The binder covered a patch of a NIPSNAP domain-containing protein from Cyclobacteriaceae where a helical stretch rich in aromatic side chains lies beside a strand, with polar and charged loops at the rim. All structures and binding outcomes here were predicted from modeled complexes, and none was measured.

Target sequence: MLWAFTANAQKDQYMVLEFVKVESDQLFDYIEFKDLMEKVYRQALNDHQITGWDFWALQSGASHSDFQYIMITYYDDPVKMMDGLDETKMIEYTKIAYPHLNDAQVVKLFENSLSMRELPMRLYMKQIVSTEDDFHMRPGVLASFDLMKAKEGNFAAYEKAEEEVFKPIHQKRIEQGLMGHWSLLRTALPLGTEAKSTHLTLNMYKDYMQFFNAQAYEDLDQTEADRKAVNEGLNSREQKWVYLATLENVVR

Starting minibinder, 68 residues: SGFFDAFSYNMEGDPDLKRKFKEAVDQANAEAKEKGLDDEEFKDLMAEKLIQIAIETGNYELLAAAMA

Folding the sequences together gives this model.
Amino acid sequence: MLWAFTANAQKDQYMVLEFVKVESDQLFDYIEFKDLMEKVYRQALNDHQITGWDFWALQSGASHSDFQYIMITYYDDPVKMMDGLDETKMIEYTKIAYPHLNDAQVVKLFENSLSMRELPMRLYMKQIVSTEDDFHMRPGVLASFDLMKAKEGNFAAYEKAEEEVFKPIHQKRIEQGLMGHWSLLRTALPLGTEAKSTHLTLNMYKDYMQFFNAQAYEDLDQTEADRKAVNEGLNSREQKWVYLATLENVVR
Amino acid sequence: SGFFDAFSYNMEGDPDLKRKFKEAVDQANAEAKEKGLDDEEFKDLMAEKLIQIAIETGNYELLAAAMA
């Protein structure tokens, strides 16, 4: 079965990242709401409208960050990504997930959820390249979200550096048990010279132990040529922000 | 690497800081193995050790990161 060998290990993915701001007096209610949403997004997965969904809690306390969560919805099609899941579909999925709720209760739940939070930032992204791994997304996974801005005129050079220089380094770290997954995402929207970022790298670890051991690791095999290639890659872009987050809910 | 890219960058030019960080991780690994710590307990132990390093070195950036 040739097509069966090509399909399901590789996430050729489009993603919508939504940065979620919740006022402090709504955090407890919102945490319960996100657990309810997991079952709703599982129905969306079962209906083939998405290929995954993540809910990440930020662990960094940076005072310039106004949001507490990153929600990621995964798609296998850019039209589906741009269309998203409308209220009609979300209501349908909620009724399937919670058949004891009546129509009014379902509508009230979504109205309340909208009042609990703001979305100060939304990124529509395409995965460009990733490590080859069998990483299992489960609660407790740790990730850094590194927002990058490729320098003007250097988009191709930056992406080439990520694929040819940085990916092999991450791949070696995965083989050594220091890391779980790495990927490079390109922002499809928003675009422009004033956009805050052009790319994002995801660096995933199965837990805090793996994360801290990875940071303590010293690669004694790195040559001067390796260091030069890394430095050239680093100079092709700016690291705008780094967010560390823990996975709380996952639909796969 | 992500949030701790700042640690890695600062450690590259500061061998004493890098040594202290590695020692803290080694100590946390040993304690986790001895006591059977889960990952939340490991995280808390590392936060304590990072606070100690920040105090010892006077590095307020490390202290802020450890308290997050």
């Amino acid at each position: 079965m040739l097509w069966a060998f090509t399909a399901n290990a590789q996430k050729d993915q489009y993603m919508v990242l939504e940065f979620v701001k919740v006022e402090s007096d709504q955090l407890f209610d919102y945490i319960e709401f996100k657990d309810l949403m997991e079952k709703v997004y599982r129905q969306a997965l079962n209906d083939h409208q998405i290929t995954g969904w993540d809910f990440w809690a930020l662990q960094s306390g940076a005072s310039h960050s106004d949001f507490q969560y990153i929600m990621i919805t995964y798609y296998d099609d850019p039209v589906k990504m741009m269309d998203g899941l409308d209220e009609t579909k979300m209501i349908e999925y909620t009724k399937i997930a919670y058949p004891h709720l009546n129509d009014a209760q379902v509508v009230k739940l979504f109205e309340n959820s909208l009042s609990m939070r703001e979305l100060p930032m939304r990124l529509y992204m395409k995965q460009i390249v990733s490590t080859e791994d069998d990483f299992h997304m489960r609660p407790g996974v740790l990730a850094s979200f590194d927002l990058m801005k490729a320098k003007e005129g250097n988009f191709a050079a930056y992406e080439k550096a990520e694929e040819e220089v940085f990916k092999p380094i991450h791949q070696k770290r995965i083989e050594q048990g220091l890391m779980g997954h790495w990927s490079l995402l390109r922002t499809a929207l928003p675009l422009g010279t004033e956009a805050k970022s052009t790319h994002l790298t995801l660096n995933m670890y199965k837990d805090y132990m793996q994360f801290f051991n990875a940071q303590a690791y010293e690669d004694l095999d790195q040559t001067e040529a390796d260091r030069k290639a890394v430095n050239e890659g680093l100079n092709s872009r700016e690291q705008k922000w780094v967010y560390l987050a823990t996975l709380e809910n996952v639909v796969r | 690497s992500g949030f701790f890219d700042a640690f890695s960058y600062n450690m590259e030019g500061d061998p004493d800081l890098k040594r202290k960080f590695k020692e803290a991780v080694d100590q946390a690994n040993a304690e986790a193995k001895e006591k059977g710590l889960d990952d939340e307990e490991f995280k808390d132990l590392m936060a304590e050790k990072l606070i100690q390093i920040a105090i010892e070195t006077g590095n307020y950036e490390l202290l802020a990161a450890a308290m997050a």

At the start, binder helices 2 and 3 lay over the target's helical stretch from Y208 to A216, while helix 1 reached toward target L244 in the strand.

## Round 1: K43M

The K43M change was predicted to hurt binding. Binder K43, in helix 3, had rested against target Y208, and the mutant could not be placed reliably. Methionine keeps a long side chain but lacks the charge, so the lysine's amino group may have mattered beside that ring.

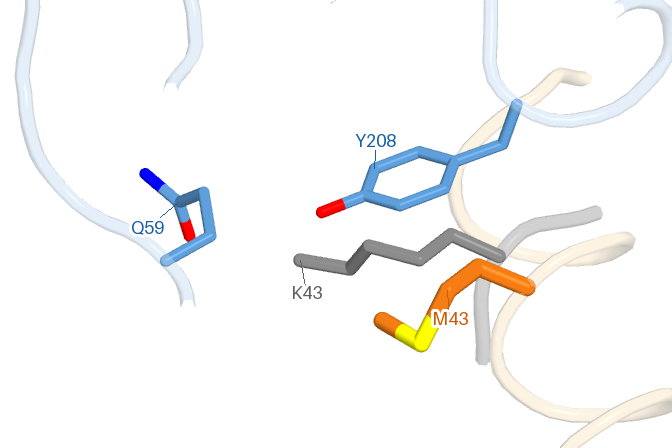
K43M near target Q59 and Y208, with the old side chain gray, the new one orange and target residues blue. Here and below, any dashes link polar atoms that lie close in one sampled model; the text goes by what most predictions agree on, which may be fewer bonds.

## Round 2: G2Q

Edited by G2Q, the binder was expected to bind about as strongly as before. The loop glycine had grazed target V242, whereas glutamine leaned on target A62, an exchange with no evident benefit. The start remained the running best.

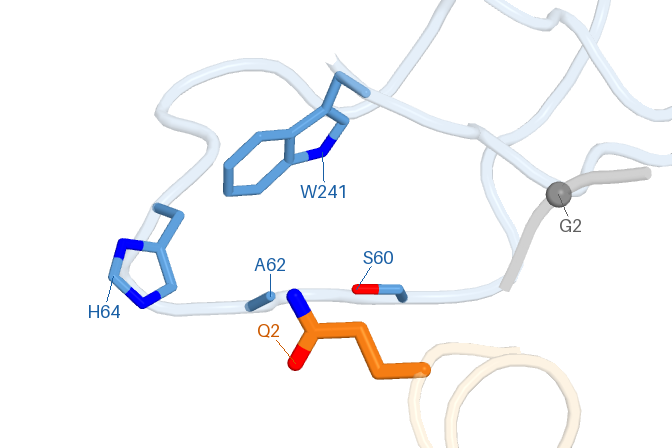
G2Q near target S60, A62, H64 and W241, with the old binder laid onto the new pose.

## Round 3: D5E

Introduced into the starting binder, D5E was a predicted improvement. In helix 1, aspartate had sat near the like-charged target D146. The pose shifted, and glutamate lay against target L244 and hydrogen-bonded to its backbone. The extra methylene probably brought the strand within reach while the shift eased repulsion. This variant became the running best.

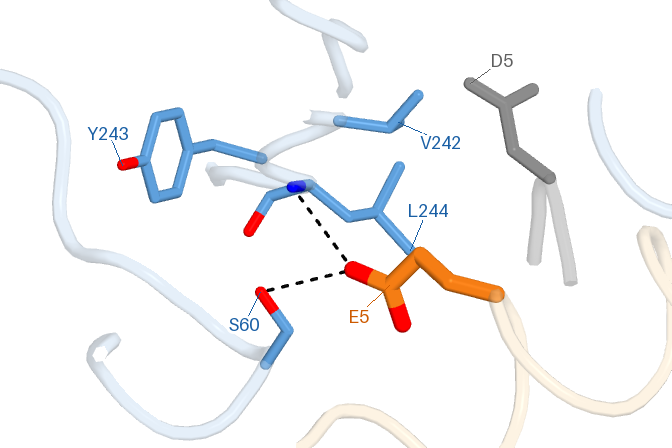
D5E near target S60, V242, Y243 and L244, with the old binder laid onto the new pose.

## Round 4: D39W

The D39W change hurt predicted binding badly. Despite lying near the acidic target D207, binder D39 in helix 3 had hydrogen-bonded to the backbone of target Y208 and M209. A small carboxylate suits the exposed amides at a helix's start, a role tryptophan cannot fill, which may explain why no dependable pose emerged.

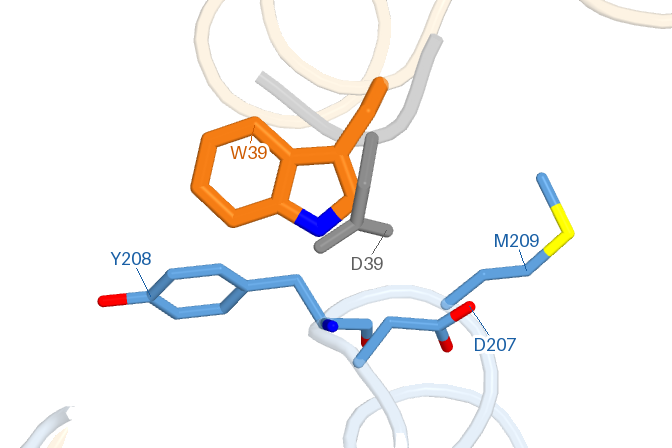
D39W beside target D207, Y208 and M209.

## Round 5: F42L

With F42L, the running best was expected to bind less strongly. Binder F42 in helix 3 had spanned target Y208, M209 and F212, but leucine reached only M209. Binder F21 also lost touch with target F212, suggesting that the larger ring supported neighboring packing.

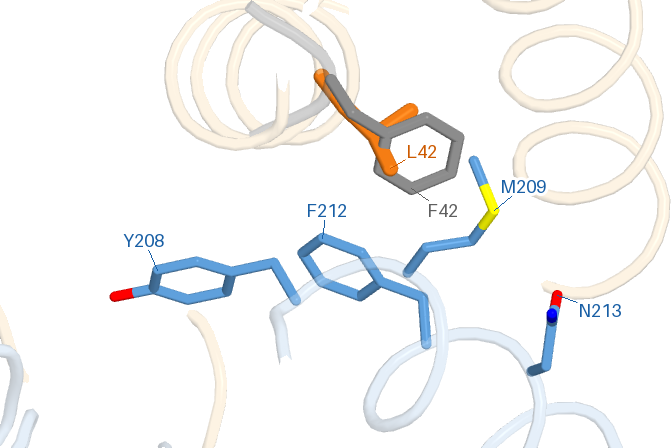
F42L beside target Y208, M209, F212 and N213.

## Round 6: V25T + M46V

Introduced together, V25T + M46V were a large setback for computed binding. Binder V25 in helix 2 had met target F212, N213 and A216, and M46 in helix 3 had also pressed on F212. The mutant's placement was uncertain. Added polarity, shorter reach or both may have spoiled the hydrophobic cover over that ring.

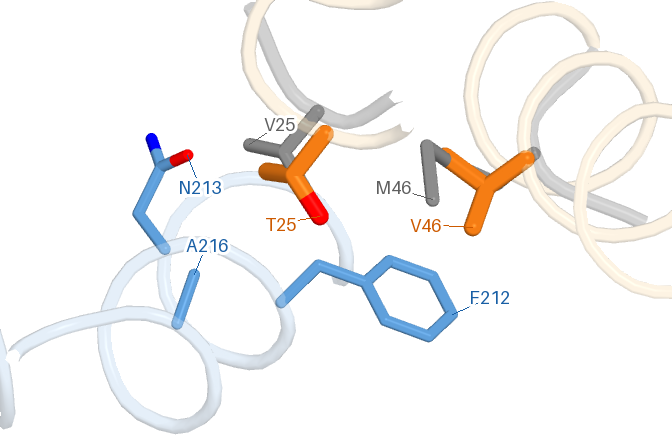
V25T + M46V around target F212, N213 and A216.

## Round 7: K18G

The K18G change was predicted to weaken binding. In the running best, K18 of helix 2 rested on target A216, while glycine held no lasting contact. Losing the side chain was a plausible cause, and glycine may also have loosened the helix.

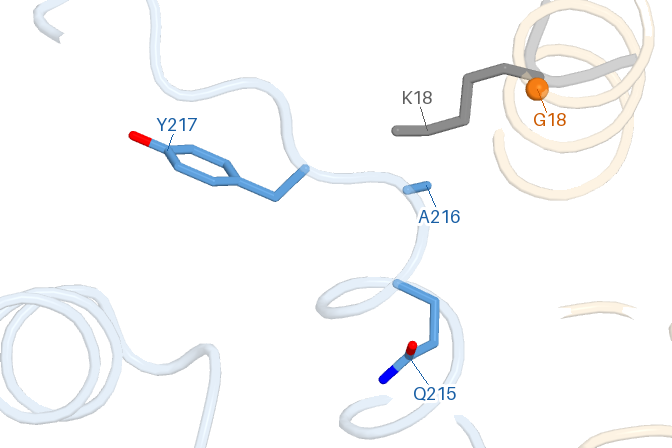
K18G near target Q215, A216 and Y217.

## Round 8: F21V + N29D

Edited by F21V + N29D, both in helix 2, the binder was expected to bind far less strongly. Valine gave up F21's contacts with target F212, Q215 and A216, whereas aspartate kept N29's hydrogen bond to target N213. Gains elsewhere, including a salt bridge from binder E12 to target R237, did not compensate. The missing ring was a plausible cause, but its effect was not separated from that of the added charge.

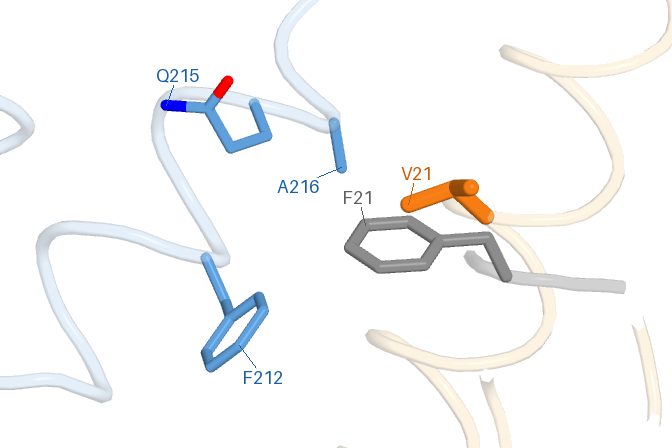
F21V beside target F212, Q215 and A216.

## Round 9: N10Q

Introduced into the running best, N10Q was roughly neutral for predicted binding. Neither amide at this helix 1 position engaged the target consistently, so the extra length apparently had little to act on. The mutation was not kept.

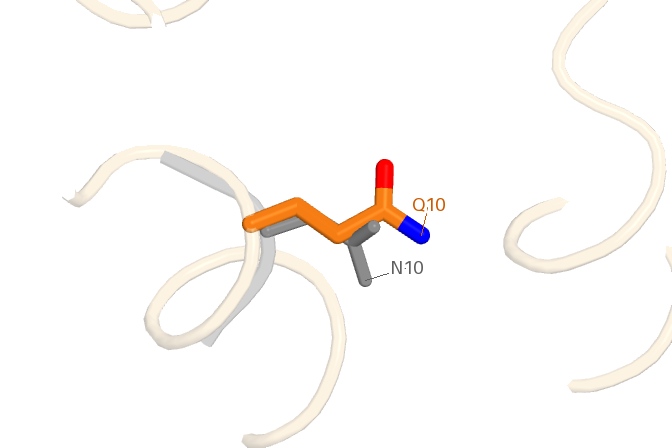
N10Q, with no target residue close enough to be drawn.

## Round 10: F4Y + K18A

The F4Y + K18A change hurt modeled binding. Binder F4 in helix 1 had nestled among target Y208, F212 and L244, and tyrosine lost the Y208 contact. Alanine at binder position 18 no longer reached target A216. Either a hydroxyl in a hydrophobic site or the shortened side chain could have been responsible.

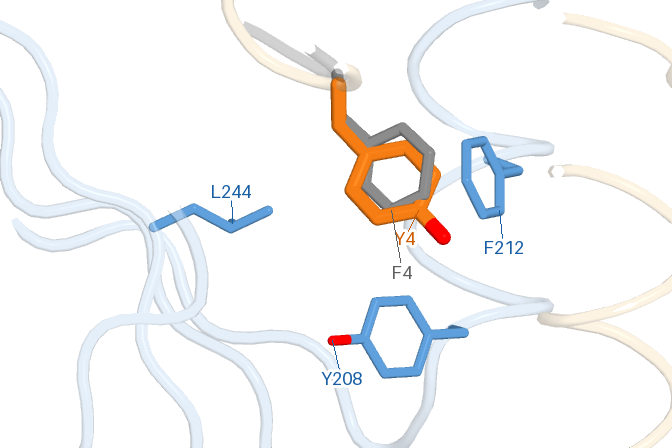
F4Y among target Y208, F212 and L244.

## Round 11: F42Y

With F42Y, the binder was expected to bind about as strongly as the running best. Tyrosine retained the contacts with target Y208, M209 and F212, and binder E5 additionally met target V242. Set against the leucine result, this suggested that the ring mattered and a hydroxyl was tolerated. Phenylalanine stayed.

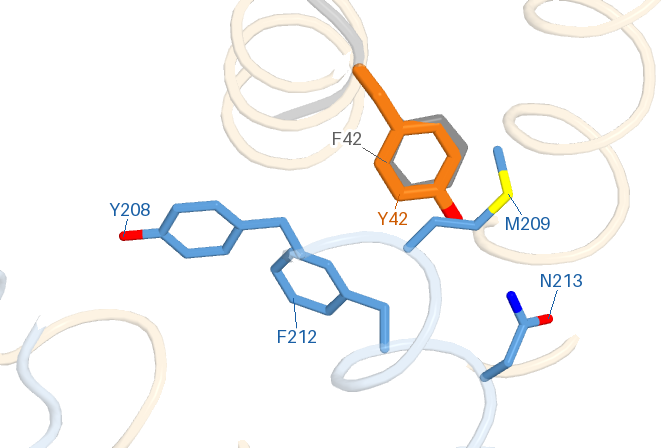
F42Y beside target Y208, M209, F212 and N213.

## Round 12: D39F

Introduced into the running best, D39F was a severe predicted setback. As with tryptophan, the complex had no trustworthy arrangement. Phenylalanine cannot replace aspartate's hydrogen bonds to the backbone of target Y208 and M209, and their loss or the added bulk probably outweighed any relief of repulsion from target D207.

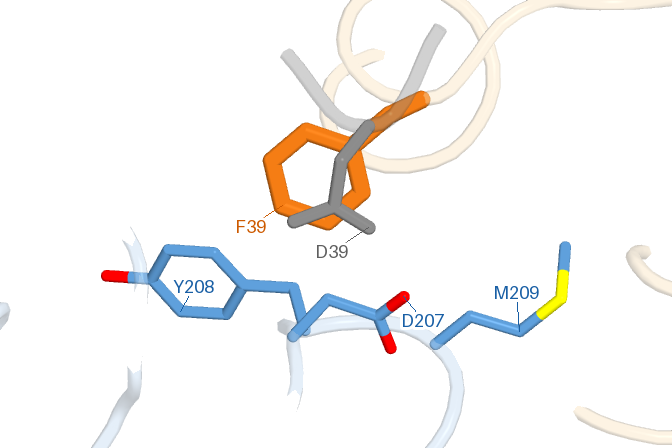
D39F beside target D207, Y208 and M209.

## Round 13: G2Q + F21T

The G2Q + F21T change was computed to hurt binding. Glutamine lay against target S60 and H64, but threonine lost F21's hold on target F212, Q215 and A216. Binder Y9 gained contacts with target Q239 and V242, while binder F42 left target Y208. Because G2Q alone had been about neutral, though before D5E, F21T was the likelier cause.

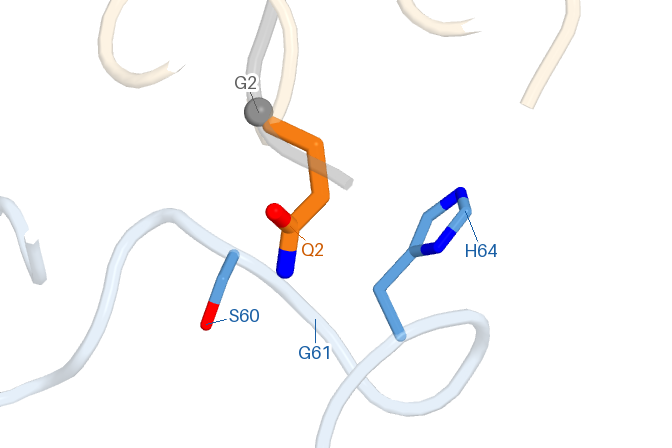
G2Q near target S60, G61 and H64.

## Round 14: F3L

Edited by F3L, the binder was predicted to bind far more strongly. Neither residue at this helix 1 position held a stable target contact, so direct packing did not explain the result. Further along the helix, E5 met target V242, S8 hydrogen-bonded to target Q215, and Y9 bonded to the backbone of target Q239, although binder F42 lost target Y208. Leucine may have let helix 1 seat better. F3L joined D5E in the running best.

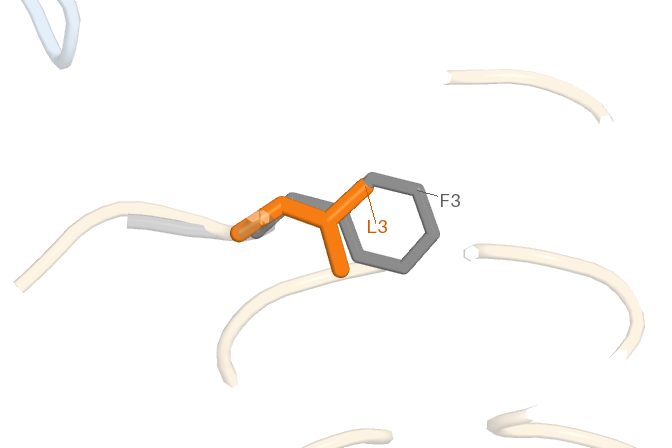
F3L, with no target residue close enough to be drawn.

## Round 15: L50E + Y60E

Introduced together, L50E + Y60E were an improvement for predicted binding. Binder position 50 in helix 3 only brushed target F212 before and after, and position 60 in helix 4 made no persistent contact. Binder Y9 traded its bond to target Q239 for packing against W241, and binder M11 met target Q215. The mutated residues' contacts did not explain the gain, and neither could be credited alone. Both were carried forward.

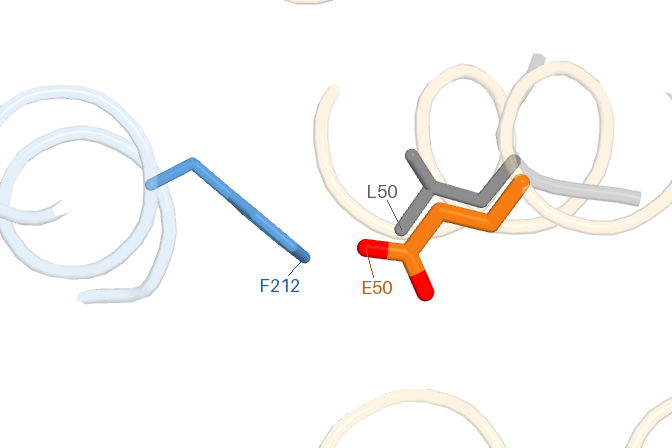
L50E near target F212.

## Round 16: K18Y

The K18Y change was predicted to hurt binding greatly. Binder K18 had by now been hydrogen-bonding to the backbone of target Q215. Tyrosine bonded to that of A216 instead and lay against target A216 and E218. Binder F4 swapped target Q59 and Y208 for F211 and Q215, and binder E5 lost target Y243. The ring may have won local contacts at the cost of displacing helix 1.

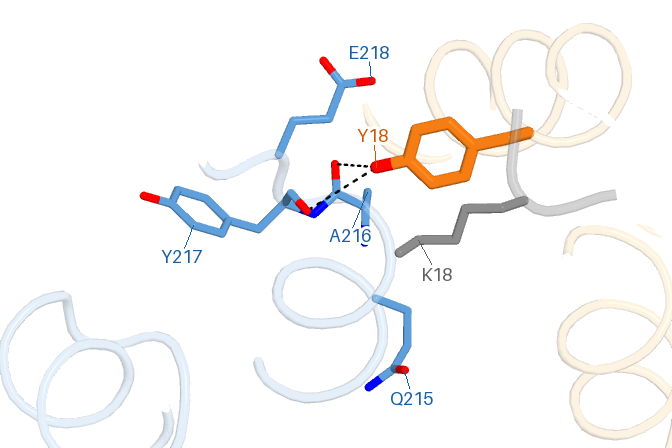
K18Y beside target Q215, A216, Y217 and E218.

## The best design and what the target favors

The best design in the series carried F3L + D5E + L50E + Y60E. It had a confidently modeled interface and was predicted to bind far better than the start.

Final sequence: SGLFEAFSYNMEGDPDLKRKFKEAVDQANAEAKEKGLDDEEFKDLMAEKEIQIAIETGNEELLAAAMA

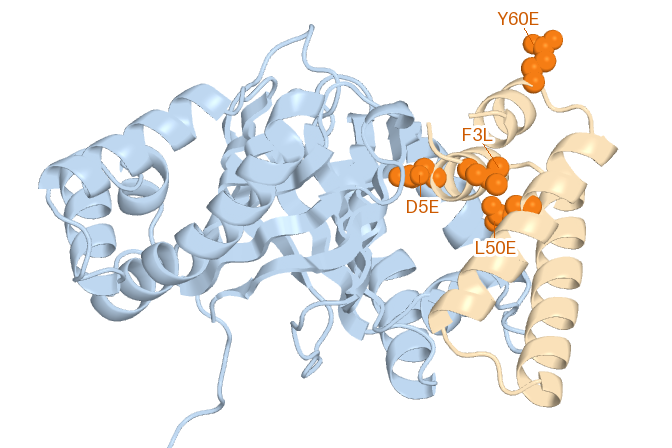
The whole final complex, with the target pale blue, the binder pale orange and side chains that differ from the start as orange spheres.

The predictions favored a hydrophobic cover over target F212, formed by binder F4, F21, V25, F42 and M46. Position 42 preferred an aromatic ring, either phenylalanine or tyrosine. Smaller or more polar residues at the other positions fared worse, though all were tested in pairs.

Around that core, the models favored aspartate at binder position 39 for the backbone of target Y208 and M209, lysine at 43 beside target Y208, and lysine at 18 near target Q215. In helix 1, they preferred glutamate at 5, long enough to reach the backbone of target L244, and leucine at 3. That leucine and the paired glutamates at 50 and 60 showed that positions with little direct contact were worth varying.

The predictions argued against bulky aromatics at binder positions 18 and 39, glycine at 18, methionine at 43, and thinning the cover over target F212, even when new contacts appeared elsewhere.